# Mutating a minibinder against a thioredoxin-like protein

The target was a thioredoxin-like protein from Gammaproteobacteria.

Target sequence: MISKQLKSLAMFSGLFLALITNNAFAINVGDTAPNFKLPRLETEGSIQLKFYRGKVVYVDFWASWCGPCRLSLPELNKLRKQYRRQGFEVIAINLDEEKDEAMAFLKEFPVAYPTARDVEGTTPDEYGLKGMPTAYLIDRQGKVSWIHEGFKITDAEALSTKIASLLKSKK

Starting binder: MTDEEFEEWLENNDMPEWAKEAERKAYRELREEGLDPRDLSVREKLAYYKEGYKDIPDDEGYSIRFPQ

Here is the predicted structure of the unmutated complex.
């Protein structure tokens, strides 16, 4: 439904067509990460990406049925602990259809970083996810610095280096 | 999306054979329901794809991918 409406809008403008129409939901490195306001998974309240400006943020899309998430969640928890005081945060967006599946997974793989639930199921499309798991490393100005598809244990070192580099760019 | 376009997409994505089989199963289920994966939201695609990926070995690091 939404994609049809966007296509219609793109075709409507006569001379006003500077639209690179139809990649409107595809996020690239250098783009501003789409904002979201999502309910927290484990507690009351919500998480809004825009309130993390000034911090380096790793936005992680995950699900309980996601095999590589067994590796990523513990590694991200370690990286968060290592860099949190310098301004790094992880925001994990859960994509399970059932909350109980997500909660059972977090009982097995507990993390200290904020977790949100995508109740409406629209945030992945706003980010243009091409697969799962996928994460977006976002700089202090809210710009996507890296799109991390999949997760291997050997990725942790490269991710740590990217985080440290972005944290130095506070200027 | 045609069956030929789908197979071309599979061959143009570097994925192991078990992932290709999971993708074919999901695609066949969509076709049997008269659906095109390109018309579905990510949540809708995940409903068909997750079963094939539940037992991915932890050290594979593979990301499920969606036909565009």
């Amino acid at each position: 439904m939404i994609s049809k409406q966007l296509k219609s809008l793109a075709m409507f403008s006569g001379l006003f067509l500077a639209l690179i129409t139809n990649n409107a939901f595809a996020i690239n490195v250098g783009d501003t990460a789409p904002n979201f306001k999502l309910p927290r998974l484990e507690t009351e309240g919500s998480i809004q990406l825009k309130f993390y400006r000034g911090k380096v943020v790793y936005v992680d899309f995950w699900a309980s049925w996601c095999g590589p998430c067994r590796l990523s969640l513990p590694e991200l928890n370690k990286l968060r602990k290592q860099y949190r005081r310098q301004g790094f945060e992880v925001i994990a967006i859960n994509l399970d259809e059932e909350k109980d599946e997500a909660m059972a997974f977090l009982k097995e793989f507990p993390v200290a970083y904020p977790t949100a639930r995508d109740v409406e199921g629209t945030t992945p499309d706003e980010y243009g996810l091409k697969g799962m798991p996928t994460a977006y490393l976002i700089d202090r100005q809210g710009k996507v610095s890296w799109i991390h598809e999949g997760f291997k244990i050997t990725d942790a070192e490269a991710l740590s280096t990217k985080i440290a580099s972005l944290l130095k760019s506070k200027k | 999306m045609t069956d030929e376009e789908f197979e071309e997409w599979l061959e143009n994505n570097d994925m192991p054979e078990w992932a290709k089989e999971a993708e074919r199963k999901a695609y066949r289920e969509l076709r049997e329901e008269g659906l095109d994966p390109r018309d579905l939201s990510v949540r809708e695609k995940l409903a068909y794809y997750k079963e094939g990926y539940k037992d991915i070995p932890d050290d594979e690091g593979y990301s499920i991918r969606f036909p565009q």

Every structure and outcome here was computed, and none was measured in an experiment.

## 1. Ile56Ala + Ile64Glu

The binder's Ile56 had no consistent partner, while its loop residue Ile64 rested on target Trp65 and paired backbones with target Met132. The variant was predicted to bind far less tightly than the starting design. It could not be placed reliably on the target. Burying a charge against tryptophan was a plausible cause, though the two mutations were not separated.

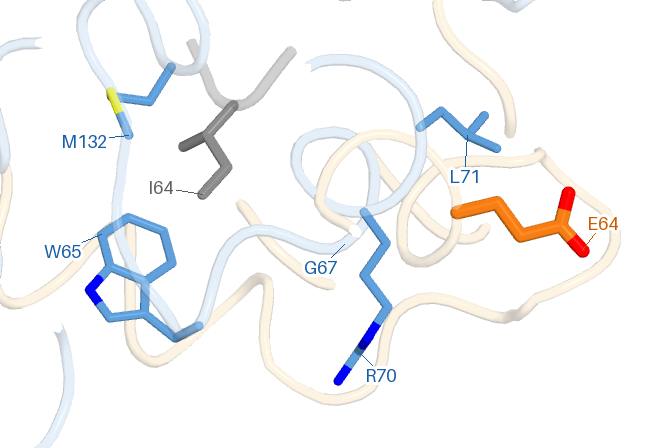
Ile64Glu, overlaid on the earlier pose, with the old side chain gray, the new one orange, and target residues including Trp65 and Met132 blue. Only one of the repeated predictions is pictured each time, with dashes for its possible hydrogen bonds; only those that persist from model to model count as bonds in the text.

## 2. Val42Ser

Val42, in the binder's third helix, nestled against target Pro124 and Asp125, hydrogen-bonding to the latter through its backbone. Serine appeared severely detrimental to predicted binding. No convincing complex emerged, suggesting that valine's methyl groups helped anchor the helix.

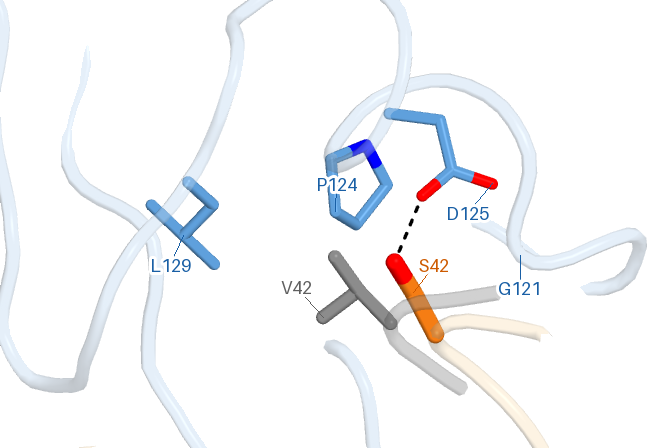
Val42Ser beside target Pro124 and Asp125.

## 3. Ser41Thr + Asp58Pro

In the binder's loops, Ser41 grazed target Asp125, and Asp58 grazed target Gly67, Arg70 and Leu71. The pair enhanced predicted affinity and became part of the working design. Contacts stayed light, with Pro58 brushing target Gly67, Pro68 and Leu71. Proline may have stiffened its loop, but either mutation could have been responsible.

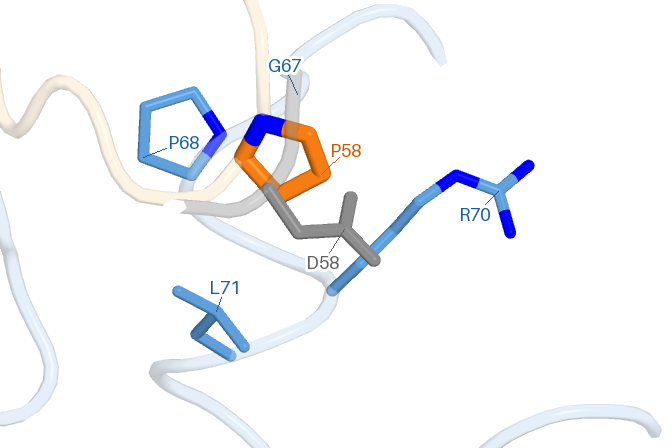
Asp58Pro near target Gly67, Pro68 and Leu71.

## 4. Phe66Leu

Phe66, in the binder's tail, lay against target Lys130 and Gly131 and paired backbones with that lysine. The computed outcome was essentially flat, so phenylalanine stayed. Leucine lost the glycine contact but kept both interactions with the lysine, suggesting that an aromatic ring was not essential.

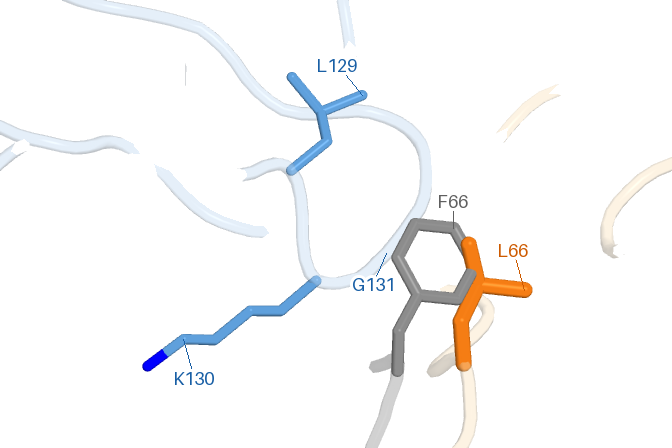
Phe66Leu beside target Lys130 and Gly131.

## 5. Lys50Ile + Pro58Ile

The binder's Lys50, in the third helix, leaned on target Trp65 and formed a salt bridge with target Glu97, while Pro58 only skimmed the target. The predicted consequence was a loss of affinity.

Ile50 still met the tryptophan and Ile58 settled against target Arg70 and Leu71, but the binder shifted, losing packing at target Gly121 and Leu95. The missing salt bridge or a looser loop could have contributed.

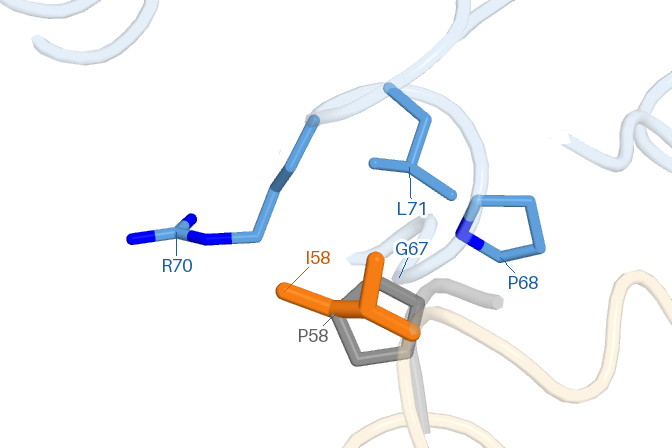
Pro58Ile near target Arg70 and Leu71.

## 6. Ala47Arg

Ala47, also in the binder's third helix, scarcely reached target Glu97. Arginine fared better in the prediction and joined the working design. Its long, positive side chain lay against the glutamate and took over the salt bridge from binder Lys50, while binder Arg43 also gained contact there. Position 47 was probably the better place from which to meet that charge.

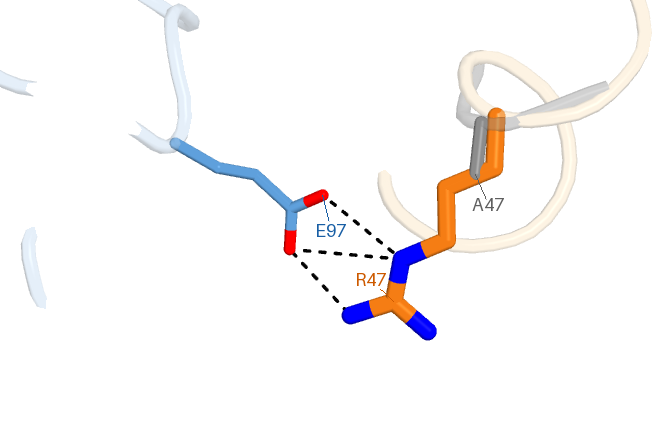
Ala47Arg beside target Glu97.

## 7. Ile64Thr

The binder's Ile64 touched target Trp65 with its side chain and target Met132 with its backbone. The threonine variant was expected to bind less tightly than the working design. It kept the backbone pairing and added a hydrogen bond to the methionine's backbone, but lost the tryptophan. Nonpolar packing apparently mattered more than the extra bond.

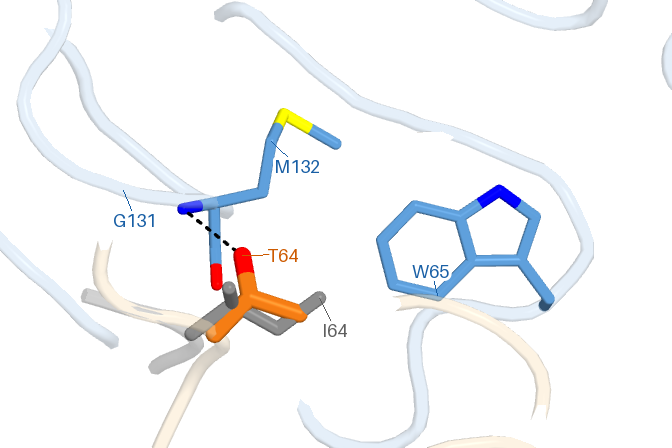
Ile64Thr with target Trp65 and Met132.

## 8. Tyr53Phe

Tyr53, in the binder's third helix, made no lasting contact with the target. Removing its hydroxyl appeared beneficial to modelled binding, and the mutation was kept. Phe53 brushed target Trp65, and binder Lys50 found a salt bridge with target Glu101. A less polar ring may have suited the tryptophan's surroundings, though the benefit could have been indirect.

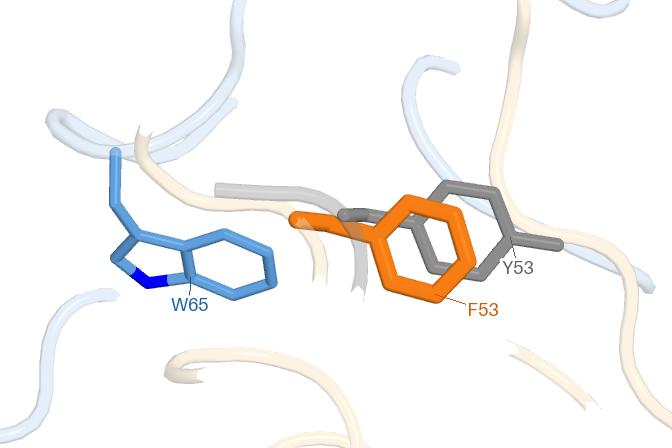
Tyr53Phe near target Trp65.

## 9. Arg43Glu + Lys50His

The binder's Arg43 touched target Glu97 and Gly121 and hydrogen-bonded to the backbone of target Asp118 and Val119. Its Lys50 spanned target Trp65 and Glu101. The mutations sharply diminished predicted affinity, leaving no dependable arrangement of the complex. Removing positive charges and adding a negative one probably set the helix against this acidic surface.

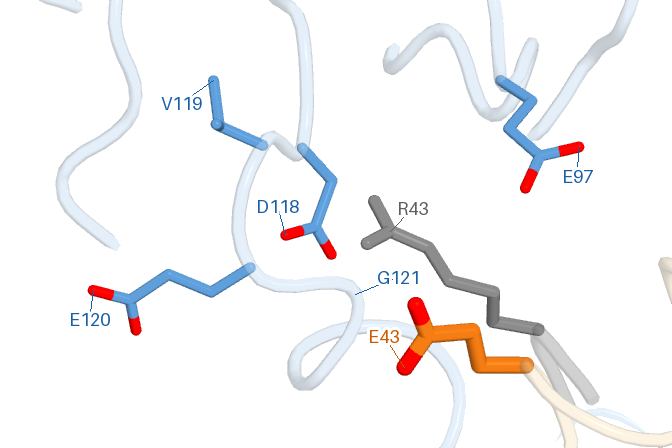
Arg43Glu near target Glu97, Asp118 and Val119.

## 10. Val42Ser + Ile64Pro

The binder's Val42 sat on target Pro124 and Asp125, and its Ile64 on target Trp65. Against the working design, the computed outcome was strongly negative. Ser42 traded packing on the aspartate for a hydrogen bond, while Pro64 lay against target Met132 and left the tryptophan. Lost packing at either site could have been to blame.

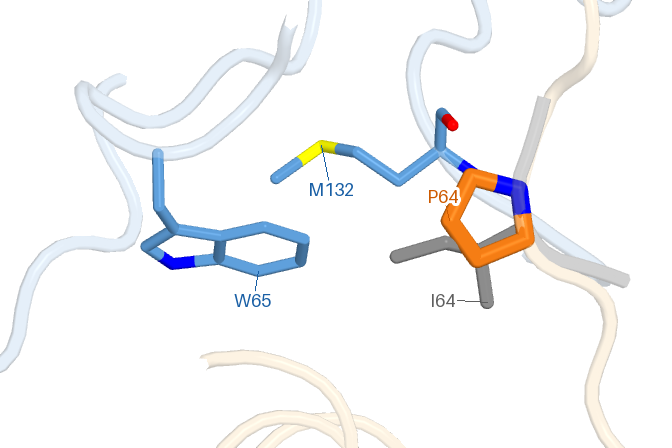
Ile64Pro with target Trp65 and Met132.

## 11. Lys54Arg + Phe66Tyr

The binder's Lys54, in the third helix, just reached target Trp65, while its Phe66 now covered target Leu129, Lys130 and Gly131. The result was a loss in predicted binding.

Arg54 leaned on the tryptophan, and Tyr66 bonded to the backbone of target Leu129 but lost the backbone pairing with target Lys130. Binder Lys50 also lost its salt bridge. The new contacts seemingly failed to repay those displaced.

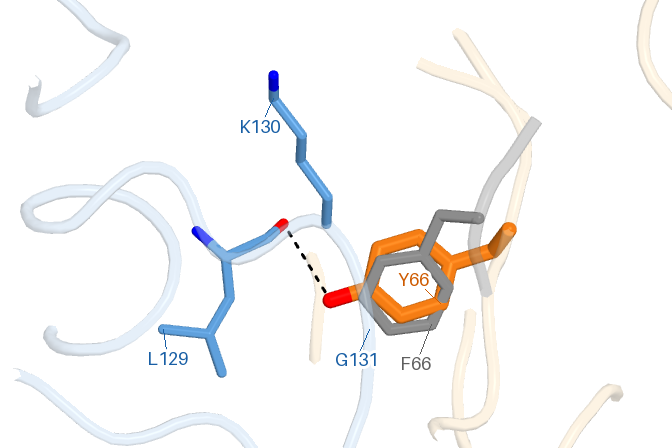
Phe66Tyr beside target Leu129, Lys130 and Gly131.

## 12. Val42Ala

The binder's Val42 fitted against both target Pro124 and Asp125. Alanine came out worse in the prediction. It retained the proline contact and the backbone hydrogen bond but no longer packed against the aspartate. Since alanine is also nonpolar, this site seemed to need valine's bulk.

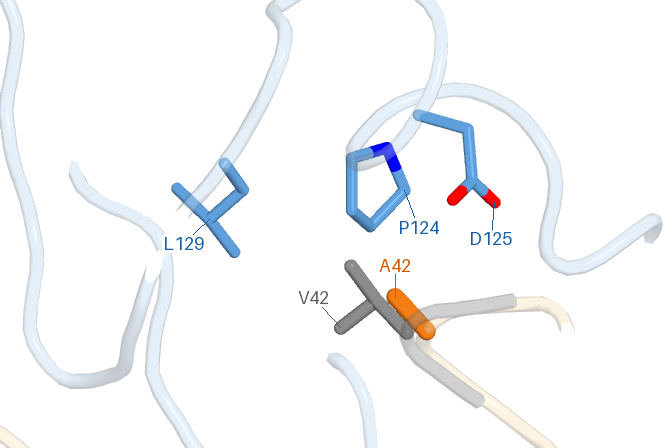
Val42Ala beside target Pro124 and Asp125.

## 13. Arg43Thr

From the third helix, the binder's Arg43 reached target Glu97, Gly121 and the backbone of target Asp118 and Val119. The variant was predicted to bind far more weakly than the working design. Threonine engaged only the glycine, through packing and a hydrogen bond. It probably lacked both the reach and the charge that this acidic region favored.

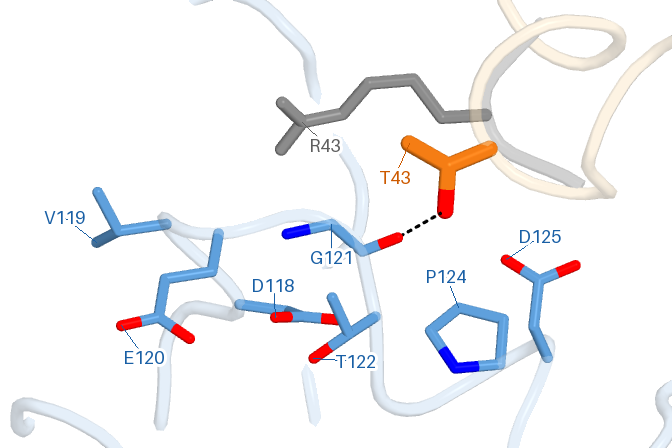
Arg43Thr near target Asp118, Val119 and Gly121.

## 14. Phe66His

The binder's Phe66 lay across target Leu129, Lys130 and Gly131. Histidine appeared highly detrimental to computed binding. It kept only the packing and backbone bond at the lysine. Leucine had made those same contacts without penalty in an earlier design, so contacts alone did not explain the drop. Histidine's polarity may have.

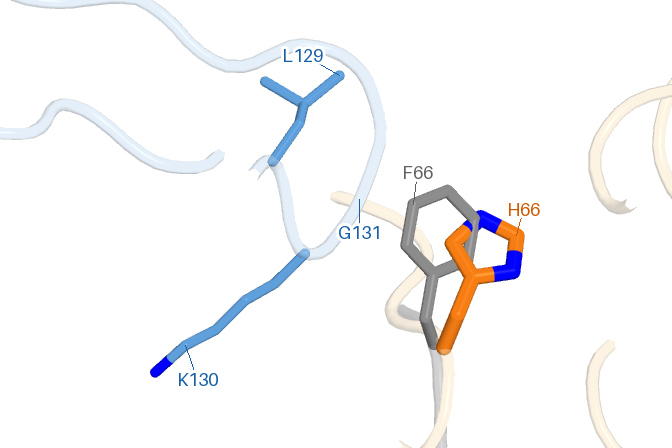
Phe66His with target Leu129, Lys130 and Gly131.

## 15. Leu46Lys + Phe66Met

Leu46, in the binder's third helix, rested on target Trp65 and Leu95, while Phe66 covered the loop around target Lys130. The pair greatly reduced predicted affinity. With no trustworthy complex to inspect, the cause remained uncertain, but placing lysine's charge on a hydrophobic patch was the likelier suspect.

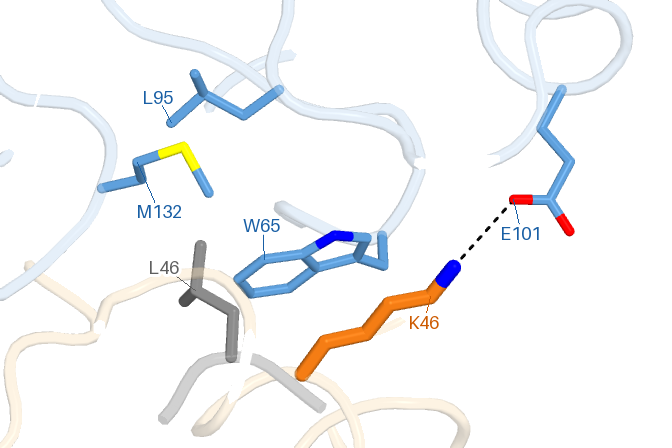
Leu46Lys near target Trp65 and Leu95.

## 16. Trp18Glu + Leu30Ile

Trp18 and Leu30, in the binder's second helix, had no regular contact with the target. The computed outcome was positive, and both mutations were carried forward.

Neither new residue engaged the target, but other contacts appeared: binder Leu46 with target Met132, binder Phe53 with target Trp65, and binder Pro58 with target Gly67. A subtle adjustment of the fold was one possible reason, and neither mutation could be credited alone.

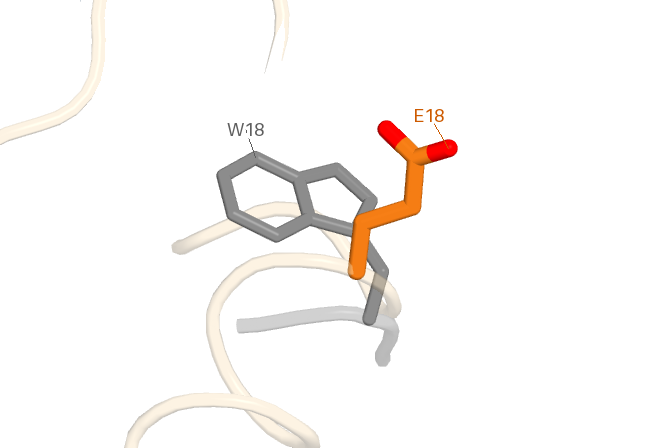
Trp18Glu, with no target residue close enough to draw.

## 17. Thr41Tyr + Leu46Val

The binder's Thr41 grazed target Asp125, and its Leu46 touched target Trp65, Leu95 and Met132. The mutations made no appreciable difference to predicted binding and were not kept.

Tyr41 lay against the aspartate, while the shorter Val46 reached only the tryptophan. Binder Arg43 lost its bonds to the target backbone, and binder Asp14 gained a salt bridge with target Lys152. Gains and losses may have cancelled.

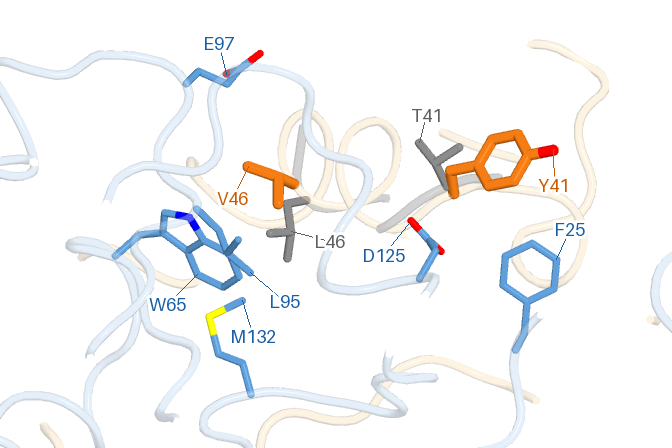
Thr41Tyr + Leu46Val with target Trp65, Leu95, Asp125 and Met132.

## 18. Val42Ser + Ile64Leu

The binder's Val42 still met target Pro124 and Asp125, and its Ile64 now touched target Trp65, Cys66 and Met132. The variant was computed to be worse than the working design. Ser42 again exchanged packing for a hydrogen bond, while Leu64 swapped target Cys66 for Gly131. Earlier trials pointed toward serine as the cause, although leucine was never tested alone here.

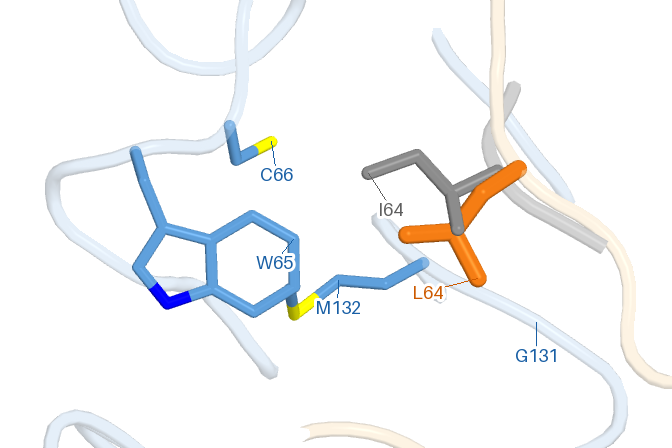
Ile64Leu among target Trp65, Cys66, Gly131 and Met132.

## The final design

The best design came from trial 16 and carried Trp18Glu + Leu30Ile + Ser41Thr + Ala47Arg + Tyr53Phe + Asp58Pro. It was predicted to bind far better than the starting design, with a confidently modelled interface.

Final binder: MTDEEFEEWLENNDMPEEAKEAERKAYREIREEGLDPRDLTVREKLRYYKEGFKDIPPDEGYSIRFPQ

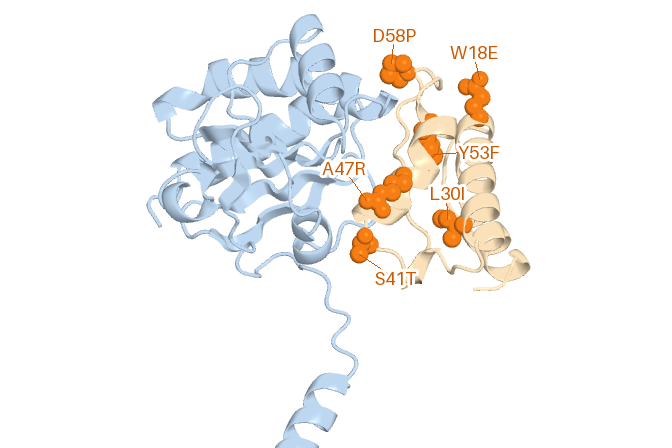
The final complex, with the target pale blue, the binder pale orange, and side chains changed from the start as orange spheres.

## What this target wants from a binder

The predictions favored nonpolar side chains around target Trp65, supplied by binder Leu46, Phe53 and Ile64. They also favored valine at binder position 42, against target Pro124 and Asp125, and a large hydrophobic residue, phenylalanine or leucine, at binder position 66. Backbone hydrogen bonds from binder positions 64 and 66 to target Met132 and Lys130 held the tail alongside the target.

Facing the acidic surface, they favored long, positive side chains. Binder Arg43 reached the backbone of target Asp118 and Val119, binder Arg47 paired with target Glu97, and binder Lys50, never mutated alone, paired with target Glu101.

The predictions argued against shrinking binder Val42, shortening Arg43, or putting polar side chains at positions 64 and 66. Less certainly, because those mutations came in pairs, they disfavored a charge at binder position 46 or an acid at 43. A new hydrogen bond generally did not make up for lost nonpolar packing.